Engineer: The target is a malectin domain-containing protein from bacteria, possibly one domain of a longer chain: MPNYLASVAASTAVVGADLFDGQVWARSPMNRALDGVACKGSAAAGDTQIEVYIDEVRVGDFYNNNTGFPNVDDLLPLERLGIPAGAQLRAIVRDAAATNPINVMVALEDV
The starting binder is a 64-residue helical minibinder: SLEEAIAAVIGAIDFFAKRKHELKDSRSPEDRALFYNIKIIIHNLFTTVGYLRKALRRQRAANQ

Backbone model:
């Protein structure tokens, strides 16, 4: 199952940005499933927040646990949440710290 | 206090993270189910810390 990473540099000015903007995997001609999400940000748990969307449908909020890059054990499992062919996957920054980049991993599978 | 509540929730996160690490390589069905549930518990605790931090920021702003 492929895992994809997206990052944005450390800044409080990134609030409102889509971390998945420009990623070729953010939109696919195939039907897919979102199997998991993980978020890393600052070293202080809970002060970095992203909101994940499939087109206009909100999947949920994801807060950081620490700094660094997520690994597969960090993924919150989602019950194979369907992504229709052509749908745009987005991760909108809702809260950010100044000191650490935001690193988000998503697990996506073709259906 | 909100500061104390945040510290308590972070302590719980540390507890479950340690347990999650101890289970990560077990193949027993019971341990796999527990590992899965601990991931969900930790996620909810991260979210709780996030809410508490927002509440603390609001409290501090009101005290200016």
């Amino acid at each position: 199952m492929p895992n994809y990473l997206a990052s944005v540099a450390a800044s409080t000015a990134v609030v409102g940005a889509d971390l998945f903007d420009g990623q070729v995997w953010a939109r696919s001609p195939m039907n897919r499933a979102l199997d998991g999400v993980a978020c890393k940000g600052s070293a202080a748990a809970g002060d970095t927040q992203i909101e994940v969307y499939i087109d206009e449908v909100r999947v949920g909020d994801f807060y950081n646990n620490n700094t660094g890059f997520p690994n597969v054990d960090d993924l919150l499992p989602l019950e194979r949440l369907g992504i229709p062919a052509g749908a745009q996957l987005r991760a909108i920054v809702r809260d950010a710290a100044a000191t650490n980049p935001i690193n988000v991993m998503v697990a996506l599978e073709d259906v | 206090s909100l500061e104390e509540a945040i510290a308590a929730v972070i302590g719980a996160i540390d507890f479950f993270a340690k347990r999650k690490h101890e289970l990560k390589d077990s193949r027993s069905p019971e341990d796999r189910a527990l590992f899965y549930n601990i991931k969900i518990i930790i996620h909810n605790l991260f979210t709780t810390v996030g809410y508490l931090r927002k509440a603390l920021r609001r409290q501090r702003a009101a005290n200016q």
Where does the one sit on the other?

Analyst: The modelled site has an acidic helical stretch, Val72 to Asp74. Beside it are two loops, Ala44 to Asp47 and Leu75 to Glu79, and a strand surface with Gln49, Phe62, Tyr63 and Asp95. The binder's helix 2 covers most of this, from Tyr36 to Arg57, while helix 1 adds Lys20. Every structure here is a model, and every verdict on binding comes from a computed score of the interface, not from an experiment.

Engineer: Round one is Lys39→Leu, in helix 2. In the computational model, does it tighten or loosen the complex?

Analyst: It loosens the predicted complex, by a large margin, so the starting design remains the parent. Lys39 hydrogen-bonds to the backbone of the target's Leu75 and lies against Pro77. With Leu39 the model no longer settles on a trustworthy placement, so there are no new contacts to read. A likely reason is that leucine can pack but cannot replace the hydrogen bond.

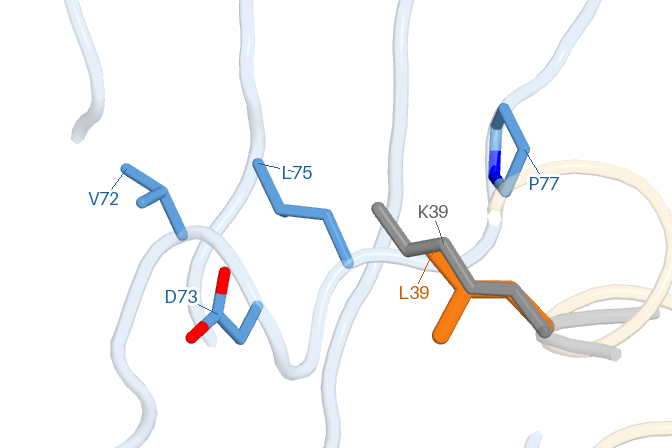
Close-up of Lys39→Leu, with the old side chain in gray, the new one in orange and the target's Val72, Asp73, Leu75 and Pro77 in blue. Only one of the repeated predictions is pictured each time, with dashes for its possible hydrogen bonds; the discussion ignores those that don't recur across predictions.

Engineer: Round two is Lys20→Ala, in helix 1. Is it predicted to favour or disfavour binding to the target?

Analyst: It is predicted to disfavour binding, and the parent stays. Lys20 hydrogen-bonds to the backbone of the target's Asp73 and packs on that residue. The alanine version has no reliable pose. Alanine has neither the positive charge nor the reach of lysine, which probably matters beside an acidic stretch.

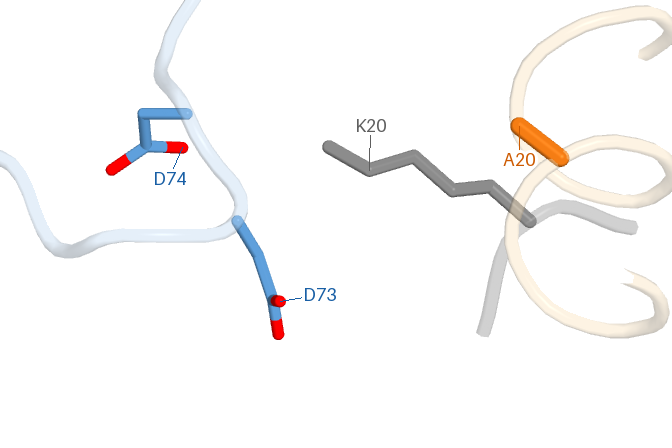
Close-up of Lys20→Ala, with the target's Asp73 and Asp74.

Engineer: Round three is Val49→Ala, midway along helix 2. Suppose someone swapped it in. Would that be a predicted upgrade?

Analyst: Yes, a predicted upgrade, and Ala49 is carried into the new parent. Val49 packs on the target's Gly46; Ala49 makes only light contact with Ala45 and Gly46. The gain therefore doesn't come from more contact. My inference is that a smaller side chain fits better where the helix meets this loop of small residues.

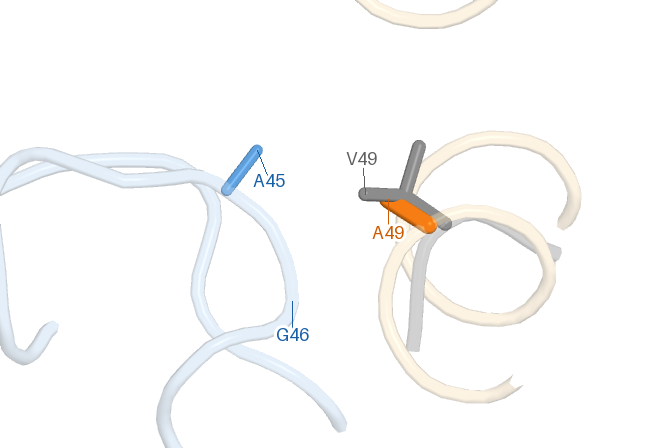
Close-up of Val49→Ala, with the target's Ala45 and Gly46.

Engineer: Round four is Thr47→Ser, also in helix 2. What is the expected binding outcome?

Analyst: Probably unchanged binding, so the parent keeps Thr47. Both residues rest against the target's Tyr63, and with Ser47 the binder's Tyr51 touches Tyr63 too. Threonine and serine are both small and carry a hydroxyl, which may be why the swap matters so little.

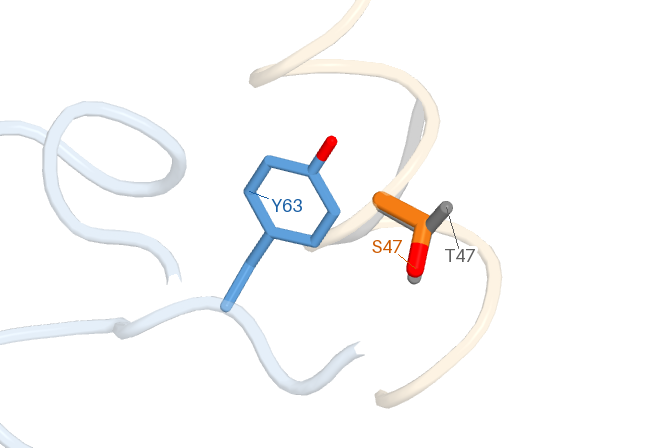
Close-up of Thr47→Ser, with the target's Tyr63.

Engineer: Round five is Ile10→Thr, in helix 1. Is it predicted to be harmful or helpful to the complex?

Analyst: Helpful, according to the prediction, and Thr10 joins Ala49 in the parent. Neither isoleucine nor threonine has a steady contact with the target here, so the contacts don't explain the gain. Any benefit would have to be indirect, and the model doesn't show how.

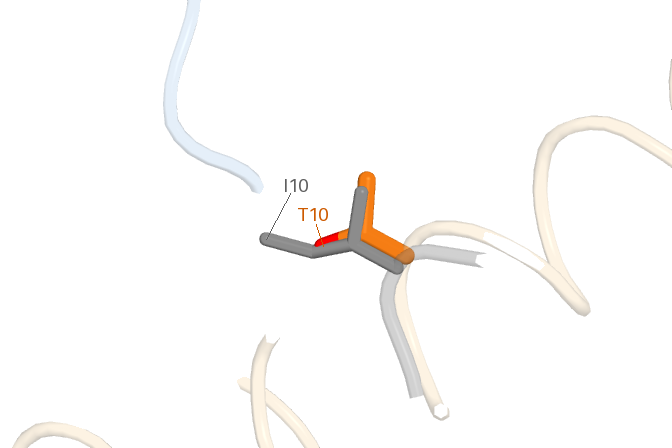
Close-up of Ile10→Thr, a position with no target residue close enough to be drawn.

Engineer: Round six returns to position 49 with Ala49→Leu. Relative to the parent, is it expected to raise or lower the predicted binding?

Analyst: The prediction is that it lowers it, and by a lot; Ala49 stays. In the parent, Ala49 packs on the target's Ala45. Leu49 leaves the model without a dependable pose. Leucine is much bulkier than alanine, and there is probably little room for it against this loop.

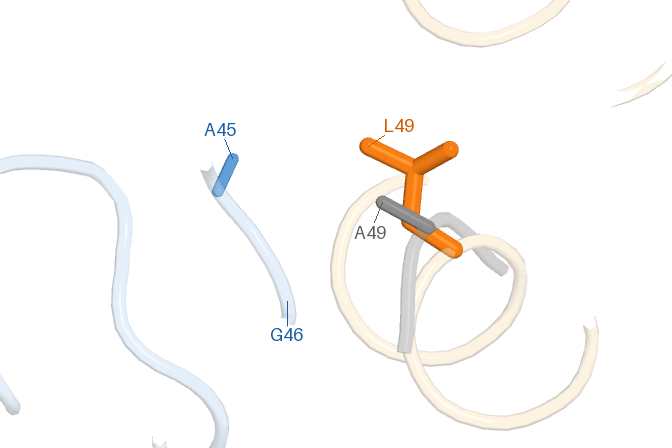
Close-up of Ala49→Leu, with the target's Ala45 and Gly46.

Engineer: Round seven is Ala49→Val, which restores the original residue in the newer parent. Does the modelled complex tighten or loosen?

Analyst: The modelled complex loosens, though less severely than with leucine, and the parent is unchanged. Val49 still packs on the target's Ala45, but the binder's Arg53 loses its contact with Ala44. This agrees with round three: even valine's modest extra bulk seems unwelcome, perhaps because it disturbs the fit nearby.

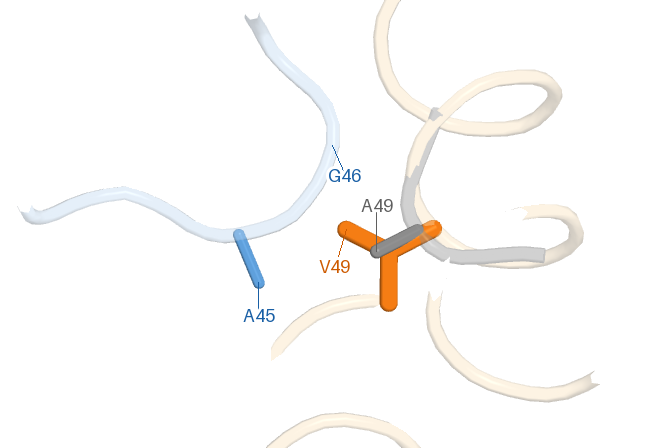
Close-up of Ala49→Val, with the target's Ala45 and Gly46.

Engineer: Round eight is Tyr36→Met, near the start of helix 2. Is it predicted to favour or disfavour binding?

Analyst: Neither, as far as the model can tell, so Tyr36 stays in the parent. Tyrosine and methionine both pack on the target's Pro77. An aromatic ring doesn't appear to be essential for that contact.

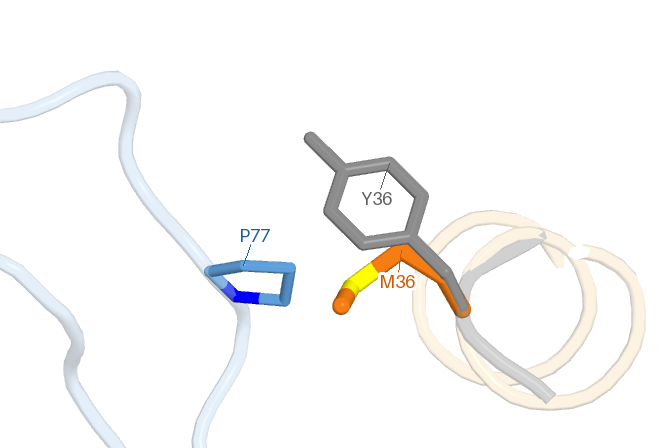
Close-up of Tyr36→Met, with the target's Pro77.

Engineer: Round nine is His43→Arg, in helix 2. Would that be a predicted upgrade?

Analyst: No, more of a wash in the predictions, and His43 stays. Arg43 keeps the packing on the target's Phe62 and Leu76 and adds a hydrogen bond to the backbone of Pro77. The binder's Phe46 also gains contact with Leu76. Those additions bring no predicted benefit, and the contacts don't say why.

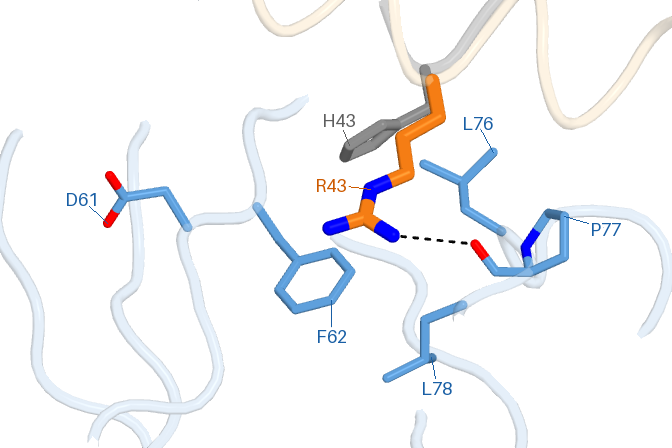
Close-up of His43→Arg, with the target's Asp61, Phe62, Leu76, Pro77 and Leu78.

Engineer: Round ten is Lys54→Gln, further along helix 2. What is the expected binding outcome?

Analyst: Probably diminished binding, so Lys54 stays. In the parent it hydrogen-bonds to the target's Gln49, packs on Tyr63 and forms a salt bridge with Asp95. Gln54 keeps only the hydrogen bond. Glutamine is neutral, so it cannot pair with the charge on Asp95, and that is a plausible part of the cost.

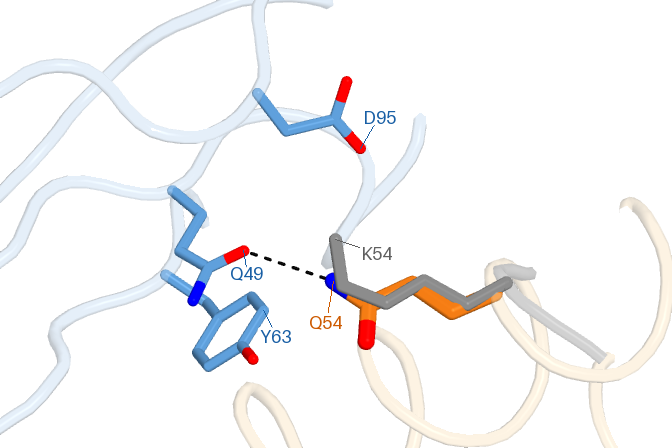
Close-up of Lys54→Gln, with the target's Gln49, Tyr63 and Asp95.

Engineer: Round eleven is Ala49→Gln. Is it predicted to be harmful or helpful?

Analyst: Harmful, with a large predicted drop, and Ala49 stays again. Gln49 still packs on the target's Ala45, but contacts disappear elsewhere: Lys20 loses its salt bridge with Asp74, and Lys54 its packing on Tyr63. As with valine and leucine, greater size is the likely problem; a polar end doesn't rescue it.

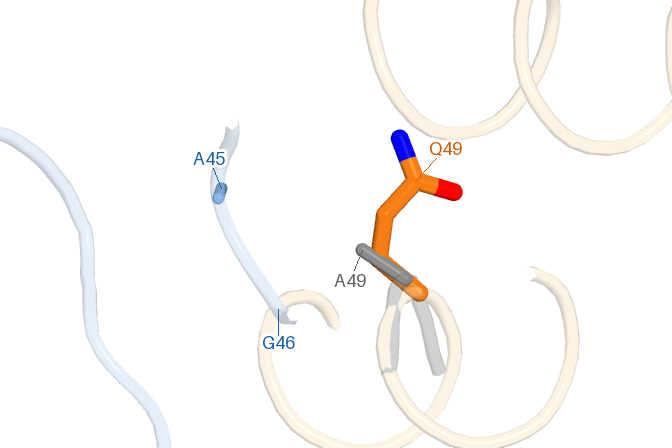
Close-up of Ala49→Gln, with the target's Ala45 and Gly46.

Engineer: Round twelve is Phe46→Ser, in helix 2. Relative to the parent, which way is the predicted binding expected to move?

Analyst: Up, most likely, by the model's reckoning. Ser46 enters the parent alongside Ala49 and Thr10. Phe46 packs on the target's Tyr63, Asn64 and Asn65; Ser46 keeps only Tyr63, while the binder's Ile42 picks up Asn65. A small polar residue may suit the polar surroundings of the two asparagines better than a large aromatic one.

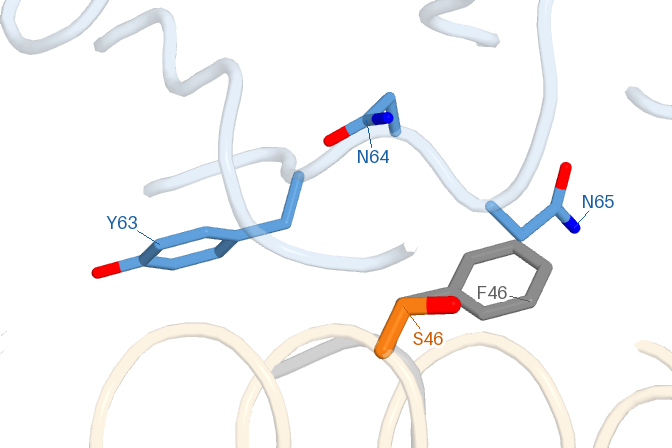
Close-up of Phe46→Ser, with the target's Tyr63, Asn64 and Asn65.

Engineer: Round thirteen is Gly50→Thr, next to Ala49. Does it tighten or loosen the modelled complex?

Analyst: It loosens the modelled complex greatly, and the parent keeps Gly50. The glycine only grazes the target's Gly46 and Tyr63, yet with Thr50 the model has no convincing pose. Glycine has no side chain, so the added bulk is probably hard to accommodate where the two surfaces run close.

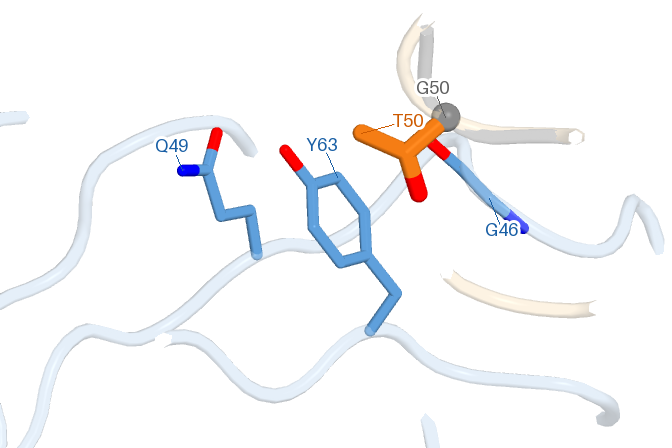
Close-up of Gly50→Thr, with the variant laid onto the earlier design's pose and the target's Gly46, Gln49 and Tyr63 shown.

Engineer: Round fourteen is Arg53→His, in helix 2. Is it predicted to favour or disfavour binding?

Analyst: It is predicted to disfavour binding, so Arg53 stays. Arginine packs on the target's Ala44, Gly46 and Asp47 and hydrogen-bonds to the backbone of Ala45. His53 keeps all of that except Ala44, and the binder's Lys54 loses Tyr63. Histidine is shorter and less reliably charged, which may suit a spot beside Asp47 less well.

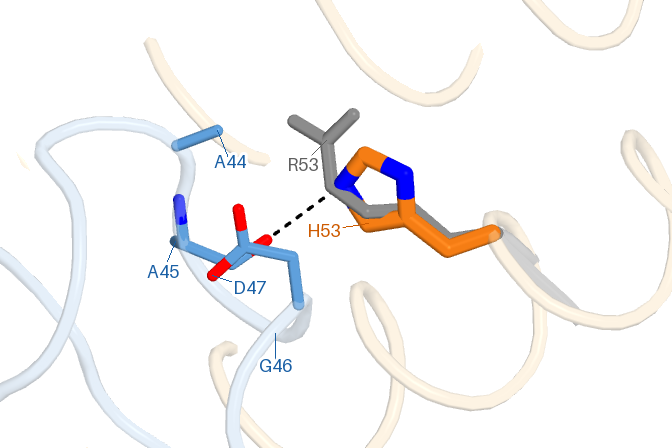
Close-up of Arg53→His, with the target's Ala44, Ala45, Gly46 and Asp47.

Engineer: Round fifteen is Ile13→Lys, in helix 1. Suppose someone swapped it in. Is that a predicted upgrade?

Analyst: No, the prediction is about level, and Ile13 stays. Isoleucine only brushes the target's Ala45 and Asn65. Lys13 packs on Asn65 and hydrogen-bonds to its backbone, and Ser46 also reaches Asn65, but His43 loses Phe62. The gains and the loss may roughly cancel.

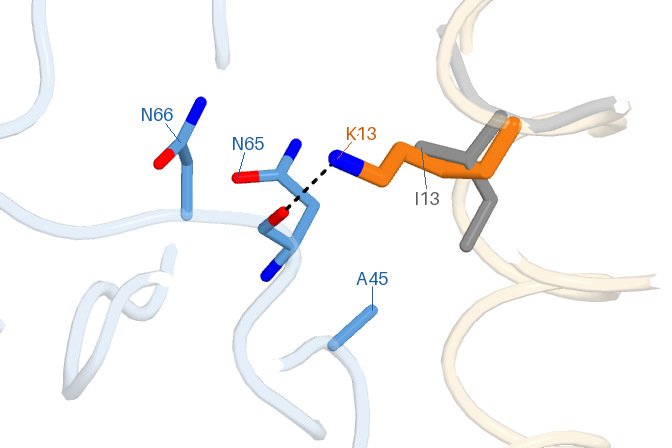
Close-up of Ile13→Lys, with the target's Ala45, Asn65 and Asn66.

Engineer: Round sixteen is Tyr36→Asn. What is the expected binding outcome?

Analyst: Probably unchanged binding, and Tyr36 stays. In the current parent, Tyr36 packs on the target's Pro77 and hydrogen-bonds to Glu79. Asn36 has no steady contact at all, yet the prediction hardly moves. These contacts seem to contribute little.

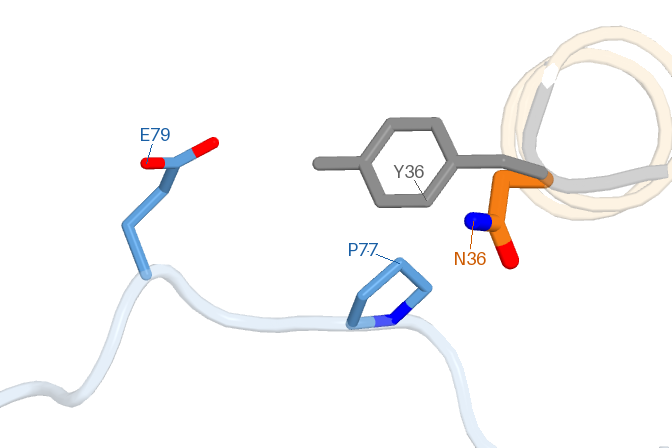
Close-up of Tyr36→Asn, with the target's Pro77 and Glu79.

Engineer: Round seventeen is Arg57→Ser, towards the far end of helix 2. Is it predicted to be harmful or helpful?

Analyst: Neither; it comes out roughly neutral in the model, and Arg57 stays. Arginine forms a salt bridge with the target's Asp95, and Ser57 touches nothing steadily. Lys54 also pairs with Asp95 in the parent, which may make the second positive charge dispensable.

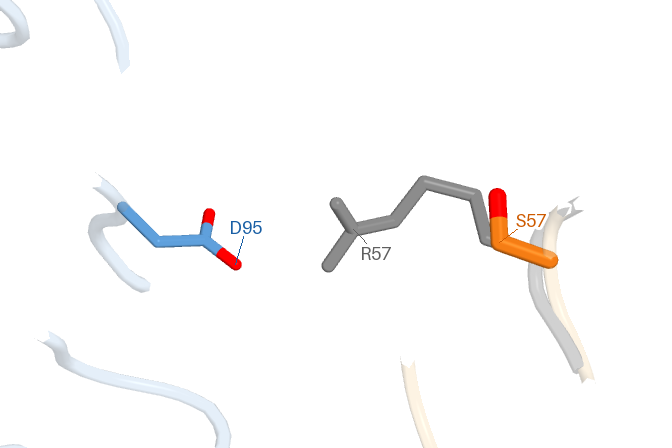
Close-up of Arg57→Ser, with the target's Asp95.

Engineer: Round eighteen is Tyr36→Ile. Is the predicted binding expected to rise or fall against the parent?

Analyst: Neither; the model expects binding to stay about the same, so Tyr36 stays. Ile36 just grazes the target's Pro77 and loses the hydrogen bond to Glu79. Like methionine and asparagine before it, isoleucine suggests that this position is tolerant.

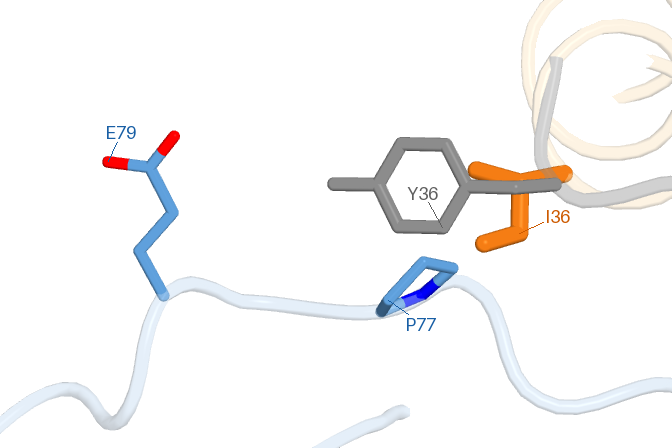
Close-up of Tyr36→Ile, with the target's Pro77 and Glu79.

Engineer: Which design stands at the end?

Analyst: The parent from round twelve, which carries Val49→Ala, Ile10→Thr and Phe46→Ser. It is predicted to bind far better than the starting design, with a confidently modelled interface.
Its sequence is SLEEAIAAVTGAIDFFAKRKHELKDSRSPEDRALFYNIKIIIHNLSTTAGYLRKALRRQRAANQ

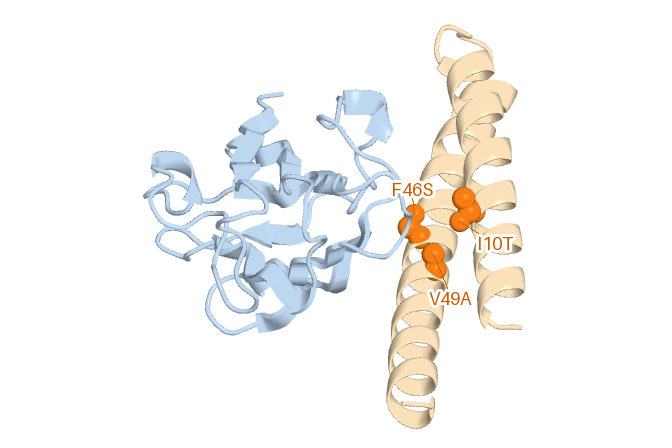
The whole final complex, with the target in pale blue, the binder in pale orange and the side chains that differ from the start as orange spheres.

Engineer: So what does this target want from a binder?

Analyst: The predictions favor a helix that comes in close to the Ala44 to Asp47 loop, with positive side chains around it. Position 49 should be small: alanine beats valine, leucine and glutamine. Gly50 is best left alone, since threonine there carries a large predicted cost.

Long, positively charged residues look valuable at four places. Lys20 and Lys39 reach the backbone of Asp73 and Leu75, Arg53 holds the Ala45 loop, and Lys54 links Gln49, Tyr63 and Asp95. Each was tested with only one replacement, so the need for that exact residue is less certain than the predicted cost of the swap tried.

At position 46, serine is favored over phenylalanine, so more contact area isn't automatically better. Positions 13, 36, 43, 47 and 57 tolerate the changes tried, which leaves room to adjust other properties there. Thr10 is worth keeping on the prediction alone, without a contact to explain it.

What to avoid, by these predictions, is bulk at 49 and 50, and the loss of the long charged side chains at 20, 39, 53 and 54. Whether any of these designs binds in reality remains to be measured.